Nanobody designs against an NAD dependent epimerase/dehydratase family protein

The target was an NAD dependent epimerase/dehydratase family protein from Betaproteobacteria, possibly a single domain of it.

Target sequence: MRVTLLRIPGIYATDRPGGAPRERVVRGTPVLAAHEDVYTNHIHADDLARCCIAALHRGRPQRVVHASDDTEMKMGDYFDLVADLAGLPRPPRITRAAAGEAISPVGLSFMSESRRLLNRRLHEELRVVLRYPTVREGLIGG

Starting nanobody, numbered sequentially along the chain: QVQLQESGGGLVQPGGSLRLSCAASGTTSKLKFAGWYRQAPGKERELVASIFGKSEIYYAESVEGRFTISRDNVKNTLYLQMNSLKPEDTAMYYCRDNYDESWGQGTQVTVSS

Co-folded model of the target and the binder:
Amino acid sequence: MRVTLLRIPGIYATDRPGGAPRERVVRGTPVLAAHEDVYTNHIHADDLARCCIAALHRGRPQRVVHASDDTEMKMGDYFDLVADLAGLPRPPRITRAAAGEAISPVGLSFMSESRRLLNRRLHEELRVVLRYPTVREGLIGG
Amino acid sequence: QVQLQESGGGLVQPGGSLRLSCAASGTTSKLKFAGWYRQAPGKERELVASIFGKSEIYYAESVEGRFTISRDNVKNTLYLQMNSLKPEDTAMYYCRDNYDESWGQGTQVTVSS
């Protein structure tokens, strides 16, 4: 059996309800202070679809491909961008020590590691040309 | 050069309506990230309503149900329909392109009996 596995991070889009992370900014949910903040990974919904199609045609067997865009942002920087574009206050910054009372256990689990997914195979093996290489372009264009 | 020009302000009785317009040129995002703000004398400027992306809209609690923000992509114009106006809505109203961080000159809305 030939299997290509796509590892998919945070999917976003601006063309449908719930497709952008604006709700967290509206609620004012804090993010970690810059020195404790973590990298997060993203892909625009349209580019994810392109990765899925490309994997059917060009995916190598028994291969893991990270379907992640080229964004190099920490979580707080991402939500600051969303807040600025929405015209809303940037989320407050808190220490990790204070986060246990302010952020849900699920939210805290996403903050437990800082990991940038390397997307070399997306570019070199699937040969996908990202329409929205970074979240800044995807939020504007998409 | 981003240019934003508001119009449609004026004097109106409580319970009345006004429609504000913001004609935009030179915007990078074509008002995809844009909003209406207001500033009453002696107060800080506050967000009234904004559009985020294609269809996500935010309203300040004080105007929800009474005001409607909309955008005309052909005319590159942002609108604010203001119904059931109250004296507390009296302010200078500003259009902003949040991506380009550009402000209009403002249009005065005065609600008084």

All structures and binding effects described here were computed, and none was measured.

The first design changed Lys32 to Gly in the nanobody's CDR1, and was predicted to impair binding severely. Lys32 had hydrogen-bonded to the backbone of target Ile140 and Gly141. Glycine has no side chain to make such bonds, and the complex could not be modelled reliably. The starting sequence remained the reference, the best design so far.

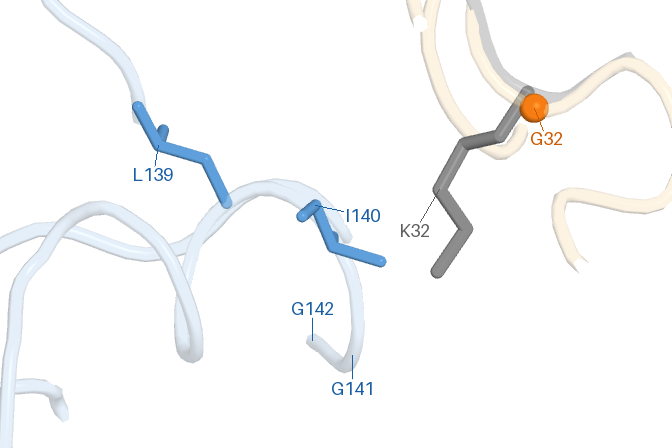
Lys32 to Gly, overlaid on the earlier pose near target Ile140 and Gly141, with the old side chain gray, the new residue orange and the target blue. Only one of the repeated predictions is pictured each time, with dashes for its possible hydrogen bonds; the text counts only contacts that most of the models share.

Glu56 to Thr in CDR2, with Asn98 to His in CDR3, had a negative predicted effect, and both were dropped. Glu56 had formed a salt bridge with target Arg22, whereas threonine only grazed Thr14. His98 kept the hydrogen bond to the target's Leu85 backbone and added one to Gly87. However, binder Tyr58 traded Val26 and Leu88 for Arg22, and framework Leu47 lost Leu88. Reduced hydrophobic packing may have contributed.

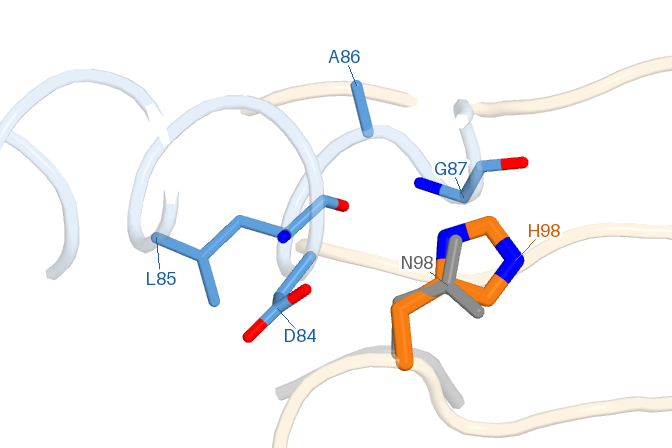
Asn98 to His beside target Leu85, Ala86 and Gly87.

Tyr99 to Ile, in CDR3, was predicted to improve binding and became the reference. Tyrosine had rested against target Leu85 and Ile140, while isoleucine kept only Ile140. A compact aliphatic side chain may suit this hydrophobic spot, though the contacts alone did not explain the gain.

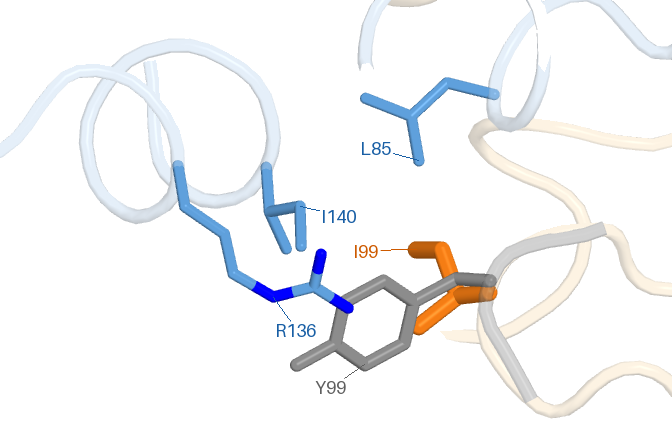
Tyr99 to Ile with target Leu85, Arg136 and Ile140.

Tyr58 to Trp in CDR2, together with Asn98 to Met, left predicted binding about the same and was not kept. Tryptophan covered target Val26 and Leu88 as tyrosine had. Methionine lay against Leu85 and Gly87 without asparagine's hydrogen bond, while binder Tyr37 gained one to the Gly87 backbone. These changes may have offset each other.

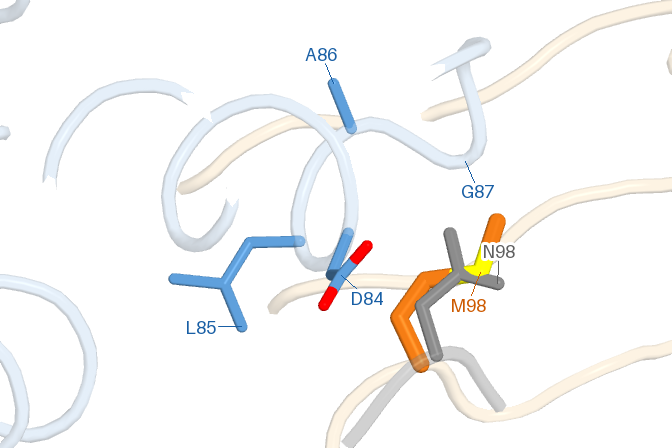
Asn98 to Met beside target Leu85 and Gly87.

For Phe33 to Ile in CDR1 with Phe52 to His in CDR2, the predicted effect was strongly negative. No dependable pose emerged, and the reference stood. Phe33 had contacted target Leu85, Leu139 and Ile140, and Phe52 had sat among Ala20, Arg22, Val82, Leu85 and Ala86. Polar histidine may fit that mostly nonpolar patch poorly, but the two replacements could not be separated.

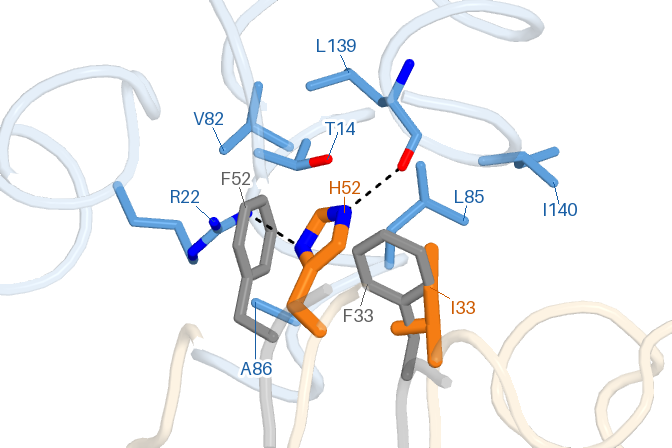
Phe52 to His and Phe33 to Ile around target Val82, Leu85, Ala86 and Leu139.

Phe33 to Tyr was then paired with Asn98 to Ile. This design was predicted to impair binding greatly and was discarded, its placement on the target uncertain. Tyrosine added a hydroxyl to a ring that had faced hydrophobic residues, and branched isoleucine could not reproduce asparagine's hydrogen bond to target Leu85. Either could have mattered.

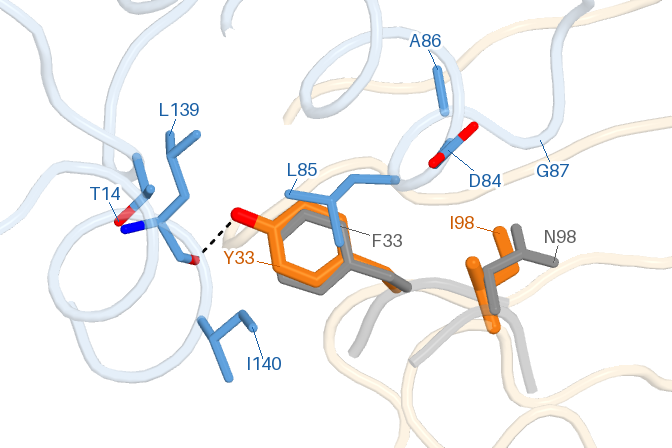
Phe33 to Tyr and Asn98 to Ile near target Leu85, Gly87 and Ile140.

Combining Phe33 to Leu with Ser50 to Tyr in CDR2 had a large negative predicted effect, so neither was retained. The model offered no trustworthy new contacts. Ser50 had hydrogen-bonded to the backbone of target Ala86, a close approach that may leave no room for a ring, although Leu33 could also have been responsible.

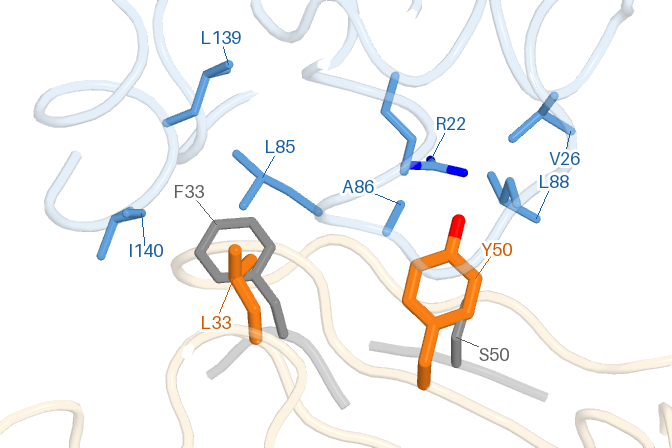
Phe33 to Leu and Ser50 to Tyr near target Leu85, Ala86 and Leu88.

Ile99 to Pro was essentially neutral in the prediction, and isoleucine stayed. Proline leaned on target Leu85 in place of Ile140, while binder Lys32 gained hydrogen bonds to Thr14 and to the backbone of Leu139 and Gly142. Position 99 apparently accepted either compact nonpolar residue, and the extra bonds brought no net benefit.

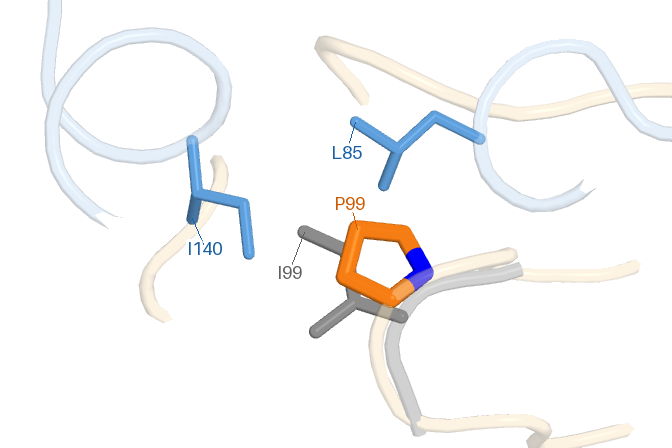
Ile99 to Pro with target Leu85 and Ile140.

With Ile57 to Thr and Tyr58 to Asn, both in CDR2, the predicted effect was positive, and this design became the reference. Ile57 had only brushed target Arg22, but Thr57 hydrogen-bonded to it through its own backbone. Asn58 gave up most of tyrosine's contact with Val26 and Leu88. Elsewhere, binder Lys32 gained hydrogen bonds to Thr14 and Leu139, and Lys54 gained a backbone bond with Thr14. The smaller polar pair may have let the loop settle more closely.

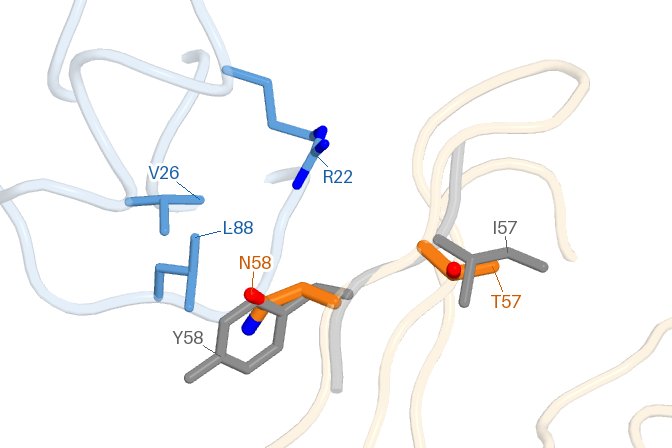
Ile57 to Thr and Tyr58 to Asn with target Arg22, Val26 and Leu88.

Gly53 to Tyr and Ser55 to Thr, also in CDR2, were together predicted to impair binding and were set aside. Glycine had scarcely met target Thr14. Tyrosine pressed against Thr14 and Gly142 and hydrogen-bonded to the Gly142 backbone, while Thr55 lost serine's faint contact with Pro17. The bonds just gained by binder Lys32 and Lys54 disappeared, suggesting that added bulk displaced useful neighboring interactions.

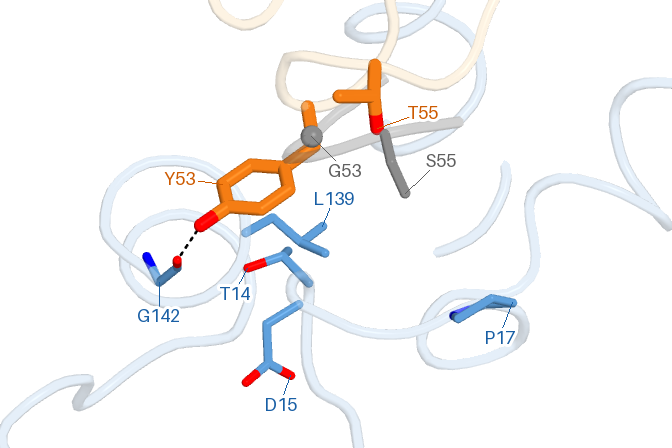
Gly53 to Tyr and Ser55 to Thr near target Thr14, Pro17 and Gly142.

Phe33 to Ala with Glu56 to Ser was predicted to improve binding, and both replacements entered the reference. Alanine retained target Leu85 but lost Leu139. Serine gave up glutamate's salt bridge to Arg22 and its contacts with Pro17 and Gly18, instead hydrogen-bonding to the Thr14 backbone. Binder Phe52 now reached Thr14 and Leu139, and Ser50 nestled against Ala86, although Lys32 lost hydrogen bonds. The smaller side chains plausibly allowed CDR2 to seat differently, with Phe52 taking over Leu139.

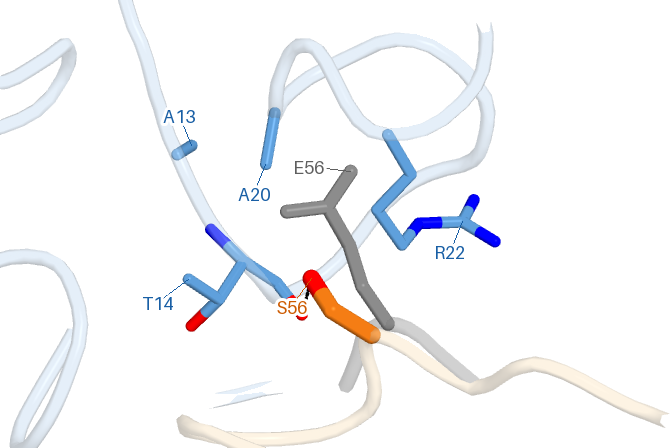
Glu56 to Ser near target Thr14 and Arg22, with the earlier binder overlaid on the new pose.

Next came Ala33 to Phe with Ser56 to Gly. The predicted effect was negative, and the reference was unchanged. Phe33 again spanned target Leu85, Leu139 and Ile140, and binder Lys32 regained its hydrogen bond to Ile140. Gly56, however, lacked serine's bonds to Thr14, Phe52 lost Thr14, and Ser50 no longer packed against Ala86. Close CDR2 contact seemed to be worth more than the restored ring, though neither replacement was isolated.

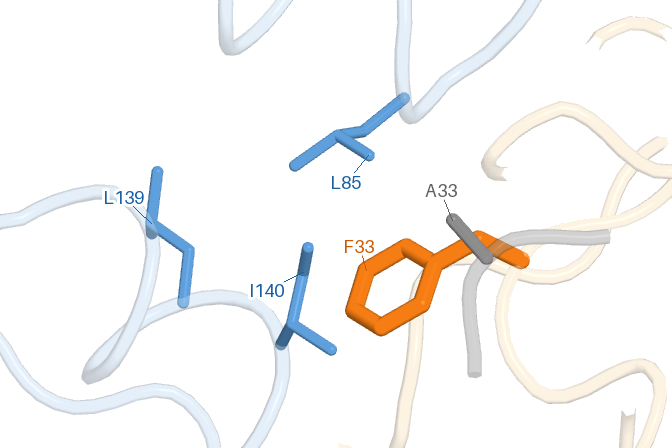
Ala33 to Phe with target Leu85, Leu139 and Ile140.

On its own, Gly53 to Asp was predicted to impair binding sharply and was not adopted. In the reference, Gly53 had made a backbone-to-backbone hydrogen bond with target Leu139. Aspartate lost it and lay against Thr14, while binder Leu47, Ser50 and Phe52 lost packing against Leu88, Ala86 and Thr14, respectively. Considered alongside the tyrosine design, this suggested that a side chain here disturbed the loop's fit.

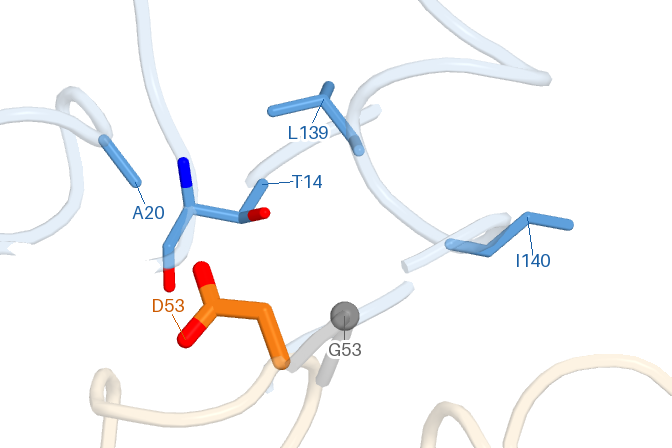
Gly53 to Asp near target Thr14 and Leu139.

Ser50 to Met plus Ile99 to Met had a strongly negative predicted effect and was rejected, with no reliable complex to inspect. Serine had fitted against target Ala86 and bonded to its backbone, and isoleucine had contacted Ile140. Like tyrosine earlier, methionine may have crowded position 50, but a contribution from Met99 could not be excluded.

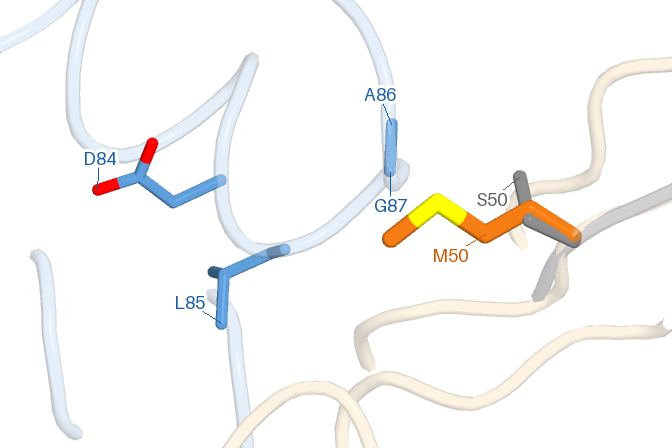
Ser50 to Met, overlaid on the earlier pose beside target Leu85, Ala86 and Gly87.

Replacing Phe52 with Ile was predicted to impair binding, so phenylalanine stayed. Isoleucine held target Leu85, Ala86 and Leu139 but no longer reached Thr14 or Ala20. Backbone hydrogen bonds from binder Gly53 to Leu139, and from Lys54 and Ser56 to Thr14, also vanished. The broad ring probably both filled the patch and positioned the loop.

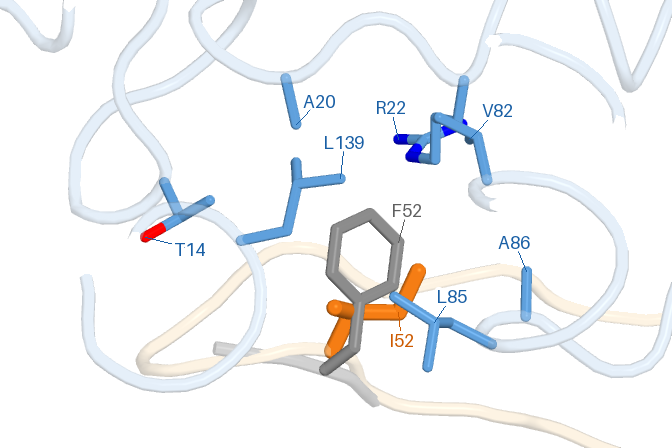
Phe52 to Ile among target Thr14, Ala20, Leu85, Ala86 and Leu139.

The best design overall carried Phe33 to Ala, Glu56 to Ser, Ile57 to Thr, Tyr58 to Asn and Tyr99 to Ile. It was predicted to bind far better than the starting nanobody, with a confidently modelled interface.

Final sequence: QVQLQESGGGLVQPGGSLRLSCAASGTTSKLKAAGWYRQAPGKERELVASIFGKSSTNYAESVEGRFTISRDNVKNTLYLQMNSLKPEDTAMYYCRDNIDESWGQGTQVTVSS

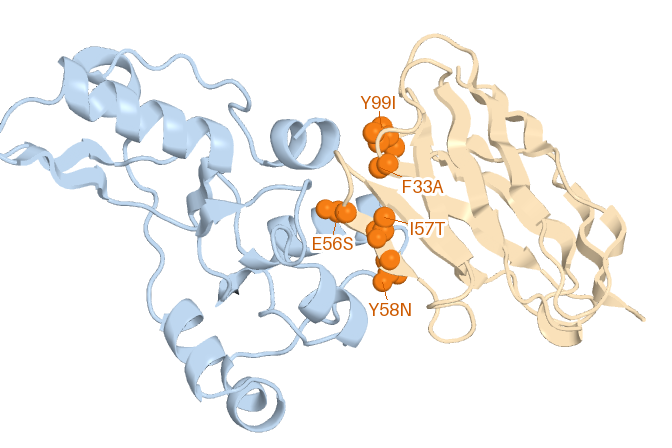
The whole final complex, with the target pale blue, the binder pale orange and side chains that differ from the start as orange spheres.

The predictions favored a binder that covered the target's hydrophobic Leu85, Ala86, Leu88, Leu139 and Ile140 while hydrogen-bonding to nearby backbone, especially at Thr14. CDR2 carried most of this interface. It did best with aromatic Phe52, glycine at 53, small polar Ser50, and residues 54 to 56 bonded to Thr14. Around it, the models favored Lys32 and a compact nonpolar residue at 99, with Leu47 against target Leu88 and Asn98 bonded to target Leu85. Ala33 with Ser56, and Thr57 with Asn58, were supported only as pairs, and neither the Arg22 salt bridge nor a ring at 58 was required. The predictions argued against removing the Lys32 side chain, losing the ring at 52 or adding a side chain at 53, and, less certainly, against bulk at 50.